Designing a minibinder against a Flavobacteriaceae LRR domain

The target is the F-box/LRR-repeat protein 15/At3g58940/PEG3-like LRR domain-containing protein from Flavobacteriaceae, possibly just one domain of it: MKFNKKEKRFWKTKFSFGLNNIPEEIEHLTFRDEYLTNEELCFITSRIKRIERLDLDSTSLDDDGIPCLLEMDYIGELRLVNLEITDKSIASLLKLPSLKLLHLGSTKVSCDGVLKLAGLPNLKELFASPEKIEKEKLDEFLKRSPDCELTINSKPYSKIDYGF

The starting binder has 64 residues: HRIVVEIVFSRDRDTGDQYKFVRFEDGEWVEYRLDEETMEWIQVGVYPPNFRFDPNRSRLVPIQ

Folding the sequences together gives this model.
Amino acid sequence: MKFNKKEKRFWKTKFSFGLNNIPEEIEHLTFRDEYLTNEELCFITSRIKRIERLDLDSTSLDDDGIPCLLEMDYIGELRLVNLEITDKSIASLLKLPSLKLLHLGSTKVSCDGVLKLAGLPNLKELFASPEKIEKEKLDEFLKRSPDCELTINSKPYSKIDYGF
Amino acid sequence: HRIVVEIVFSRDRDTGDQYKFVRFEDGEWVEYRLDEETMEWIQVGVYPPNFRFDPNRSRLVPIQ
Repeated sequence: MKFNKKEKRFWKTKFSFGLNNIPEEIEHLTFRDEYLTNEELCFITSRIKRIERLDLDSTSLDDDGIPCLLEMDYIGELRLVNLEITDKSIASLLKLPSLKLLHLGSTKVSCDGVLKLAGLPNLKELFASPEKIEKEKLDEFLKRSPDCELTINSKPYSKIDYGF
Repeated sequence: HRIVVEIVFSRDRDTGDQYKFVRFEDGEWVEYRLDEETMEWIQVGVYPPNFRFDPNRSRLVPIQ
């Protein structure tokens, strides 16, 4: 197991794991109001390979950090709320087939990006905040992913619920 | 040799103080605060099973 100097400091100061004691999996990992950089995310994903819920809301990550996630073997739920994430990240996110929940609220992902995410085979919940609402694309998402709950701008999106 | 199952890193928005909440396989939590002078995590609390992290309050709260 080879660590550079900056990575060693990150593990020792942030997690307090001995370098031989970094777990391969953890159930929940959350950064709340914490500035986690793209480089620091790559330190994490190079060592922790399975996370049931990874919460990266309001960190310092952007599109350049998302490819680091591809080093992981499993992510169940991924939160990327309030990040500088655009449609550029969609191709990488599609390479995470284990995702069951993906939260992209307050990002710059568009309805085009949402529609492409119908390619995720296990996705059960998708949250997004596209600036421009394109109903045809959102309806097509629901058609392609009928078992996925879609939330747009914090409101459930559905074709039609009768009588209400 | 306890198995860690959850870690929450949280920063107090008003003070900038850095906290770490660690949940073990048996359900117990340990709370740490970073001593920025030494860069060491100082244990400041222990919580029994049936607590959860409340992101709105930035602290552990009982599960009802």

The site centers on the target's His28–Thr30 strand, flanking loops and a helix carrying Lys14 and Phe15. The binder's first strand pairs alongside, backbone to backbone. Every structure and binding effect here comes from computation, not experiment. Mutations always name binder residues, and each design is compared with the parent sequence, the best so far.

1. What is the predicted net effect on binding of Val4 to Gln, Val5 to Ala and Glu6 to Leu? Result: A large loss. The parent's Val4 grazes target Ile26, while Val5 and Glu6 lie against target Glu27 and His28. The variant cannot be placed reliably, so its contacts are unknown.

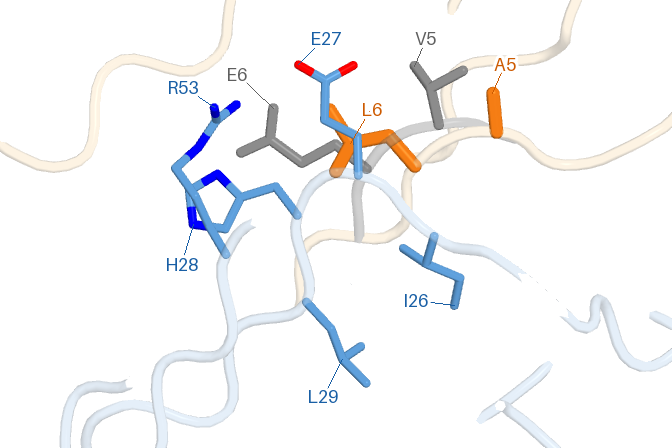
Val5 to Ala and Glu6 to Leu near target Glu27 and His28, with old side chains gray, new ones orange and target residues blue. Here and below, any dashes link polar atoms that lie close in one sampled model; only those that persist from model to model count as bonds in the text.

2. A quick check on Phe9 to Val and Arg11 to Lys: predicted gain, loss or wash? Result: A large loss, with no dependable pose. Phe9 nestles among target Lys14, Phe15, Leu29 and Phe31, a space valine may underfill. Lysine keeps the charge with which Arg11 pairs with target Glu34.

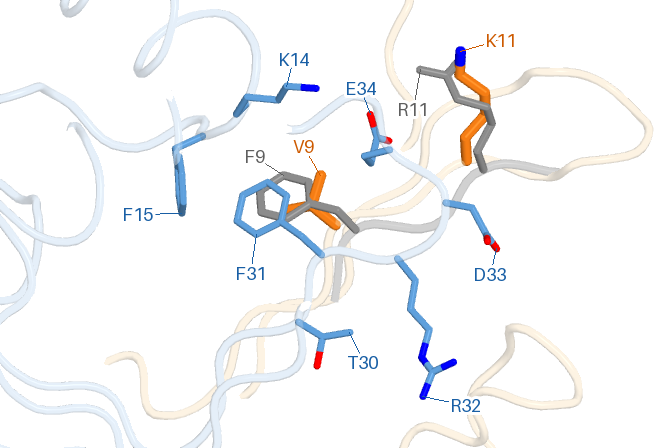
Phe9 to Val and Arg11 to Lys near target Phe15, Phe31 and Glu34.

3. Could Val5 to Arg, Glu6 to Ser and Trp41 to Glu tighten the modelled hold? Result: No, it is much looser. Arg5 forms a salt bridge with target Glu27, and Ser6 hydrogen-bonds to target His28. Position 41, however, trades bonds to the target's Thr13 and Lys14 backbone for one to Ser16, which may outweigh those additions.

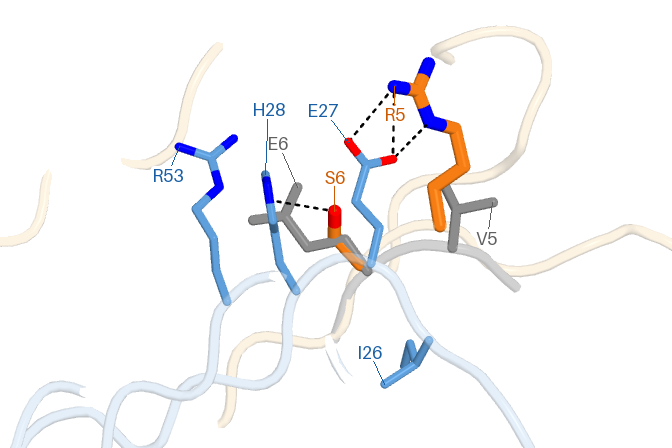
Val5 to Arg and Glu6 to Ser near target Glu27 and His28.

4. Do Val5 to Ile, Glu6 to Lys and Lys20 to Arg strengthen or weaken the predicted complex? Result: They weaken it greatly, leaving its arrangement uncertain. The parent's Lys20 bonds to target Phe15 and Ser16. Reversing the charge beside target His28 is the most drastic change, but its effect is not isolated.

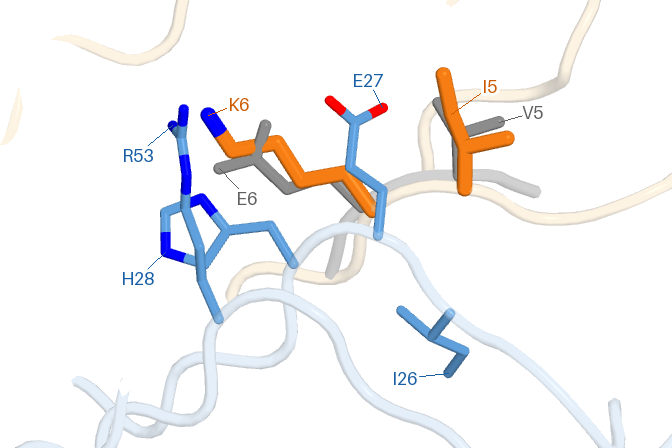
Val5 to Ile and Glu6 to Lys near target Glu27 and His28.

5. Would Glu6 to Tyr and Lys20 to Met help or hurt the predicted interaction? Result: Hurt, badly. Tyr6 still meets target His28, but methionine cannot make lysine's hydrogen bonds. Binder Val5 and Arg23 also lose their links to target Glu27.

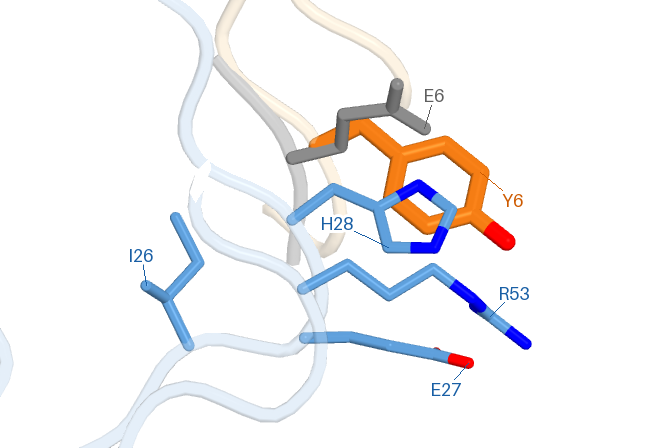
Glu6 to Tyr near target Glu27 and His28.

6. What net effect is predicted for Arg11 to Glu, Arg13 to Gln and Pro55 to Lys? Result: A large loss in binding, with no trustworthy pose. The arginines pair with target Glu34 and Asp33, and Pro55 rests against target Arg32. Glu11 and Lys55 may each face a like charge.

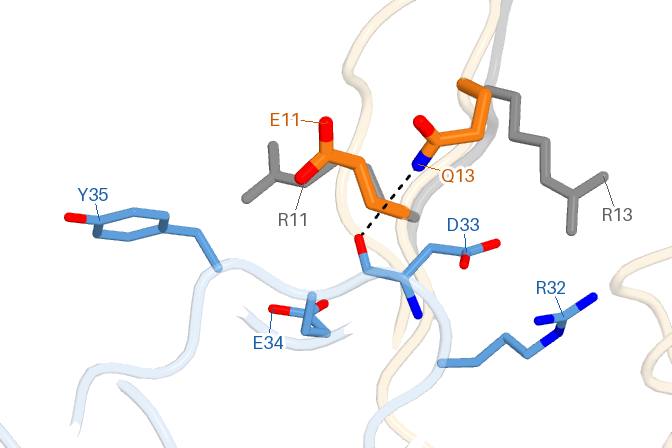
Arg11 to Glu and Arg13 to Gln near target Asp33 and Glu34.

7. Are Glu6 to Tyr, Phe9 to Lys and Pro55 to Met a computed gain, loss or wash? Result: A large loss, and the binder's placement is unresolved. Putting a charge where Phe9 meets the target's hydrophobic side chains is one plausible cause.

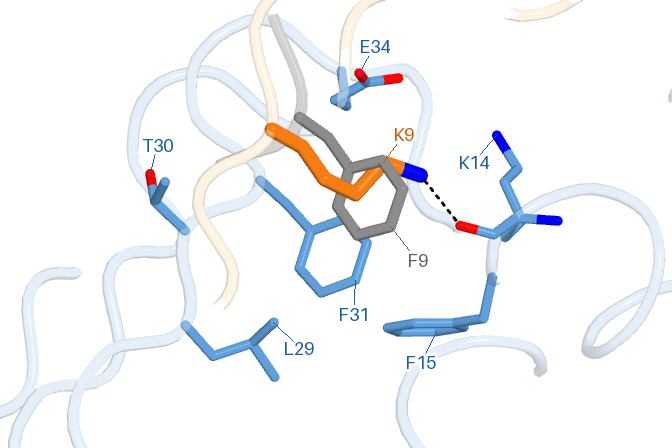
Phe9 to Lys near target Phe15, Leu29 and Phe31.

8. Could Arg11 to Phe, Lys20 to Arg and Pro55 to Asp give a tighter predicted hold? Result: Yes, and this becomes the parent sequence. Phe11 gives up the salt bridge to target Glu34 but keeps its backbone bond to target Arg32. Arg20, with more hydrogen-bond donors than lysine, also reaches the target's Lys14 backbone, and binder Asp55 forms a salt bridge with target Arg32. Either addition may contribute.

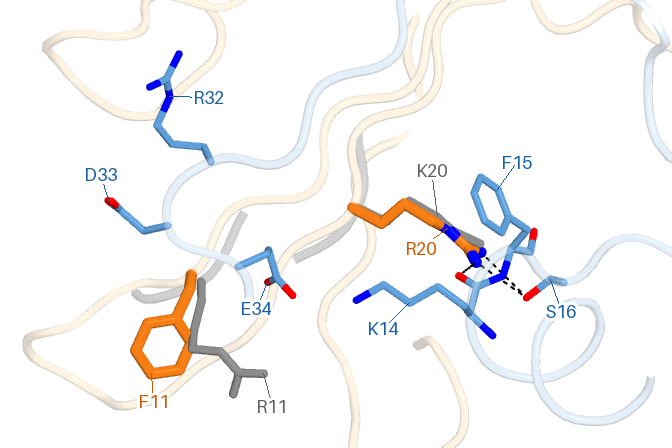
Arg11 to Phe and Lys20 to Arg near target Lys14, Phe15, Ser16 and Arg32.

9. Do Val8 to Ser, Phe9 to Leu and Gln18 to Ser strengthen or weaken the modelled complex? Result: They weaken it sharply, and no clear pose emerges. Val8 lies against target Thr30, while Gln18 only brushes the target. Serine favors strands less than valine does, and leucine may not replace Phe9's broad ring.

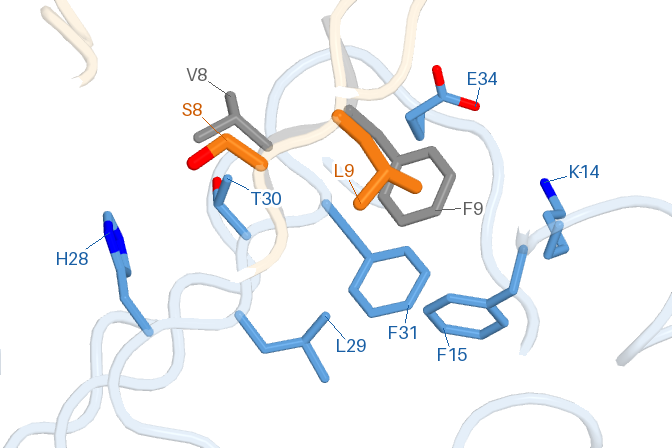
Val8 to Ser and Phe9 to Leu near target Phe15, Thr30 and Phe31.

10. Would Ile7 to Phe, Phe9 to Gln and Arg20 to Leu help or hurt computed binding? Result: Hurt, greatly. The backbones still pair, but positions 7 and 9 both lose target Leu29, and Gln9's packing shrinks to target Phe31. Leu20 touches target Phe15 and Ser16 without hydrogen-bonding. Strand pairing alone appears insufficient.

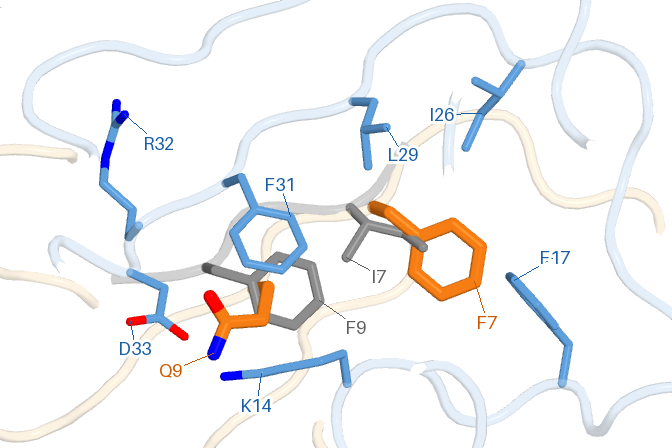
Ile7 to Phe and Phe9 to Gln near target Phe17, Leu29 and Phe31.

11. What is the predicted net effect of Val8 to Ser and Asp55 to Glu? Result: A large loss in binding, without a reliable structure. Glutamate keeps the charge facing target Arg32, so suspicion falls on losing valine beside target Thr30, though the longer acid could also fit poorly.

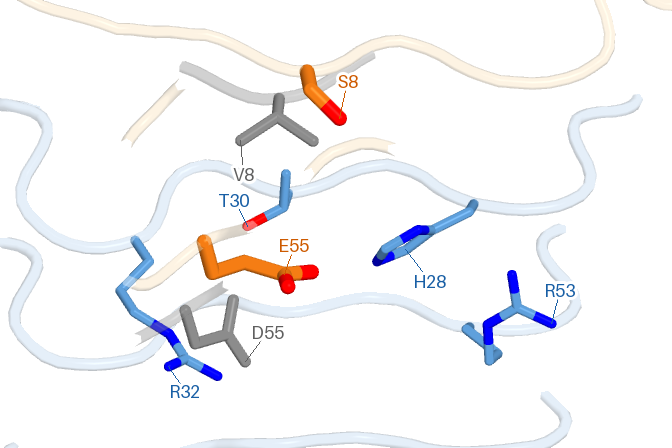
Val8 to Ser and Asp55 to Glu near target Thr30 and Arg32.

12. A quick check on Val4 to Ile and Phe11 to Ser: predicted gain, loss or wash? Result: A gain, and both mutations carry forward. The larger Ile4 settles against target Phe17, which valine only grazes. Ser11 trades contacts with target Arg32 and Asp33 for hydrogen bonds to Glu34. These additions may offset some lost contacts at binder Ile7 and Phe9.

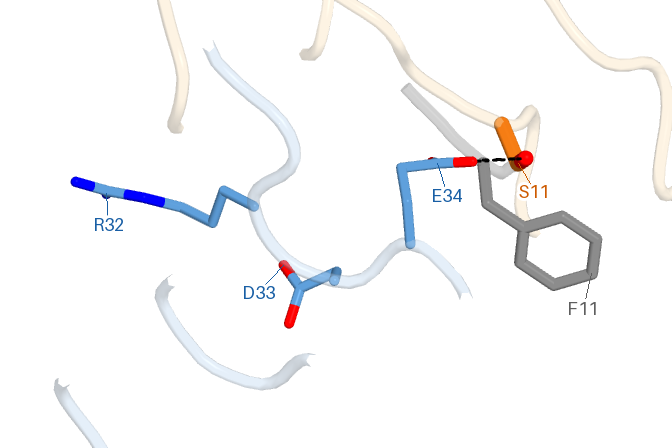
Phe11 to Ser near target Arg32, Asp33 and Glu34.

13. Could Ile7 to Asn, Arg20 to Tyr and Arg23 to Tyr tighten the modelled hold? Result: No, it is far looser and the pose is doubtful. Polar asparagine probably suits target Phe15, Ile26 and Leu29 poorly. The tyrosines also replace Arg20's hydrogen-bonding group and the charge that pairs Arg23 with target Glu27.

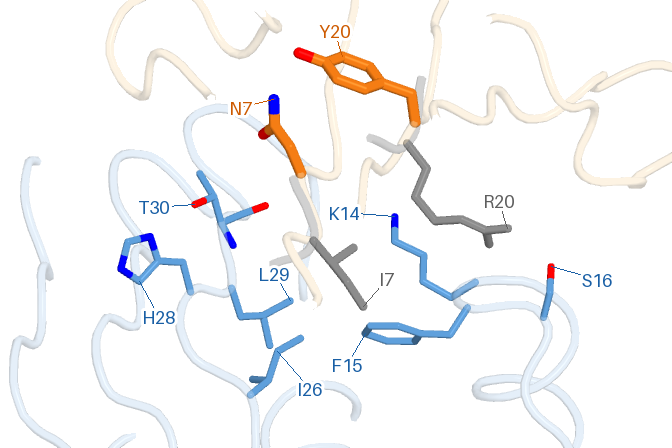
Ile7 to Asn and Arg20 to Tyr near target Phe15, Ser16 and Leu29, with the variant laid onto the parent's pose.

14. Do Ile4 to Ser and Glu6 to Lys strengthen or weaken the predicted complex? Result: They weaken it greatly, with no convincing placement. Serine offers target Phe17 little hydrophobic surface, and Lys6 repeats the charge reversal of design 4. Either could be responsible.

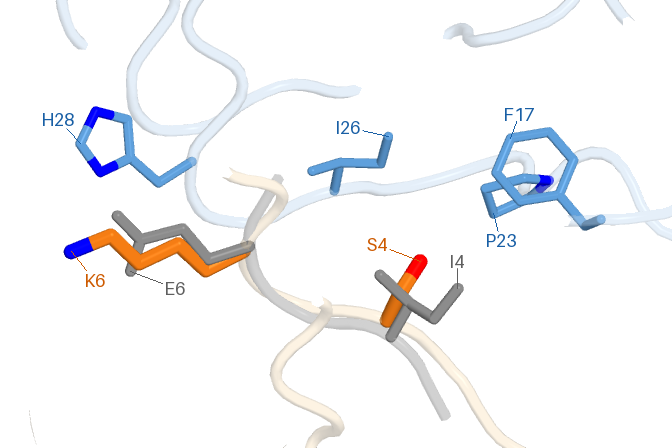
Ile4 to Ser and Glu6 to Lys near target Phe17 and His28.

15. Would Glu6 to Tyr and Arg23 to Lys help or hurt the computed interaction? Result: Hurt, badly. Tyr6 keeps contact with target His28, but Lys23, though still positive, loses the salt bridge to target Glu27. Arginine's longer reach may matter. Binder Arg20 also stops packing against target Phe15.

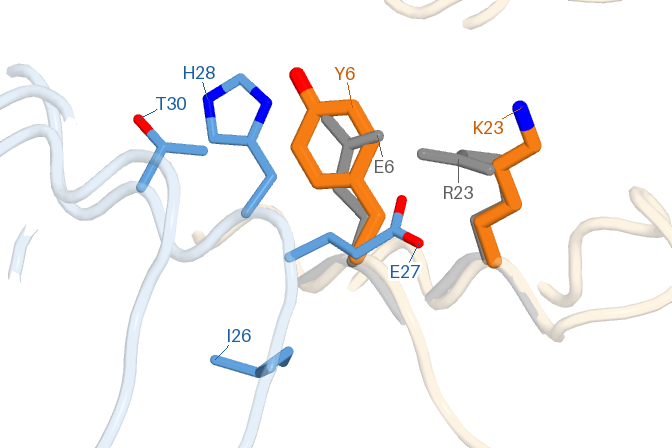
Glu6 to Tyr and Arg23 to Lys near target Glu27 and His28.

16. What net effect is predicted for Ser11 to Arg, Phe24 to Tyr and Gln43 to Glu? Result: Essentially none, so the parent sequence stays. Arg11 recovers its backbone bond to target Arg32 and salt bridge to target Glu34, while positions 24 and 43 make no lasting target contact. Serine and arginine seem similarly suitable here.

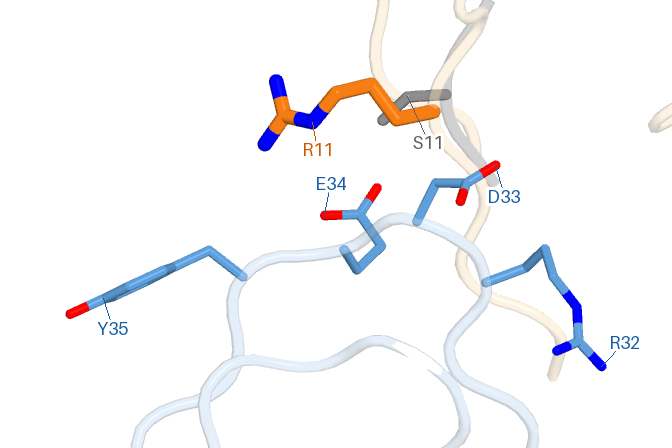
Ser11 to Arg near target Arg32, Asp33 and Glu34.

17. Are Val5 to Leu, Glu6 to Tyr and Trp41 to Gln a predicted gain, loss or wash? Result: A large loss. The pose shifts, with Leu5 now among target Phe15, Phe17 and Leu29, much as Ile7 sits in the starting design. Gln41 meets target Ser16 but lacks tryptophan's bonds to the helix backbone. The slipped strand pairing may fit less well.

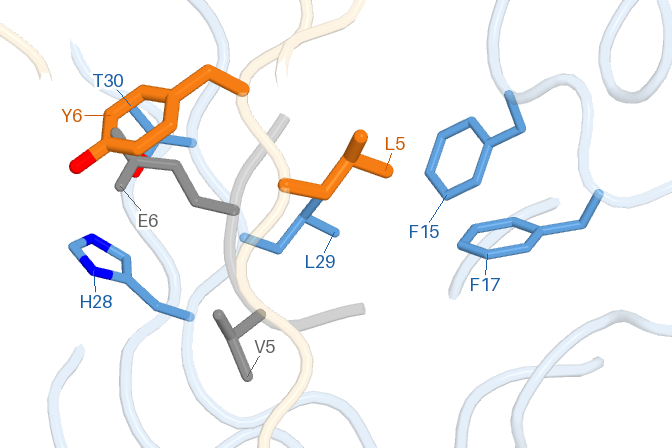
Val5 to Leu and Glu6 to Tyr near target Phe15, His28 and Leu29, with the parent laid onto the new pose.

18. Could Arg20 to Met and Asp55 to Arg give a tighter predicted hold? Result: No, a much looser one. Met20 still touches target Phe15 and Ser16 but loses the hydrogen bonds. Arg55 replaces the salt bridge to target Arg32 with a probably repulsive pairing.

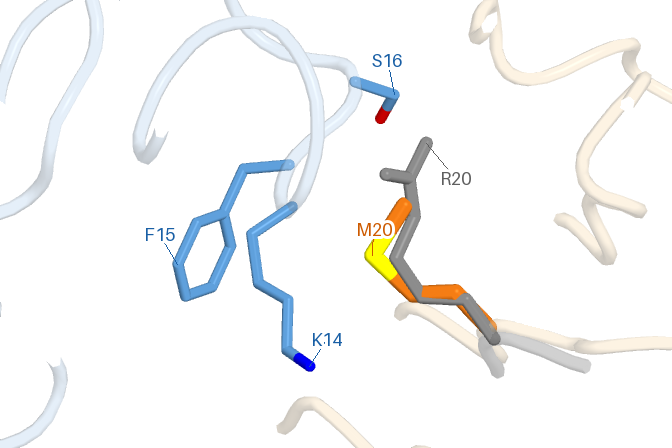
Arg20 to Met near target Lys14, Phe15 and Ser16.

The best overall is design 12, carrying Val4 to Ile, Arg11 to Ser, Lys20 to Arg and Pro55 to Asp. Its interface is confidently modelled, and its predicted binding is far better than the starting design's: HRIIVEIVFSSDRDTGDQYRFVRFEDGEWVEYRLDEETMEWIQVGVYPPNFRFDDNRSRLVPIQ

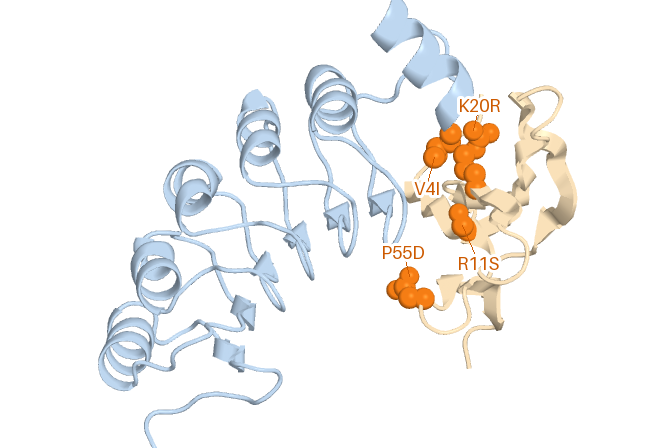
The final complex, with the target pale blue, the binder pale orange and side chains that differ from the start as orange spheres.

What does this target want? Every design combines mutations, so individual preferences are inferences. The predictions favor a binder strand paired with target Glu27 through Thr30, presenting hydrophobic side chains: Ile4 to target Phe17, Ile7 to Phe15, Ile26 and Leu29, Val8 to Thr30, and aromatic Phe9 to Phe15 and Phi31's ring. They also favor keeping binder Val5 and Glu6, although the contacts do not explain why every design replacing Glu6 fares poorly.

Around that strand, the predictions favor hydrogen-bond donors, binder Arg20 and Trp41, facing the target's helix backbone. They also favor complementary charges, with binder Arg23 opposite target Glu27 and binder Asp55 opposite target Arg32. Binder position 11 is more tolerant, accommodating serine, arginine or phenylalanine. They disfavor polar replacements at binder positions 4 and 7 through 9, a smaller residue at 9, nonpolar residues at 20 and positive charge at 55.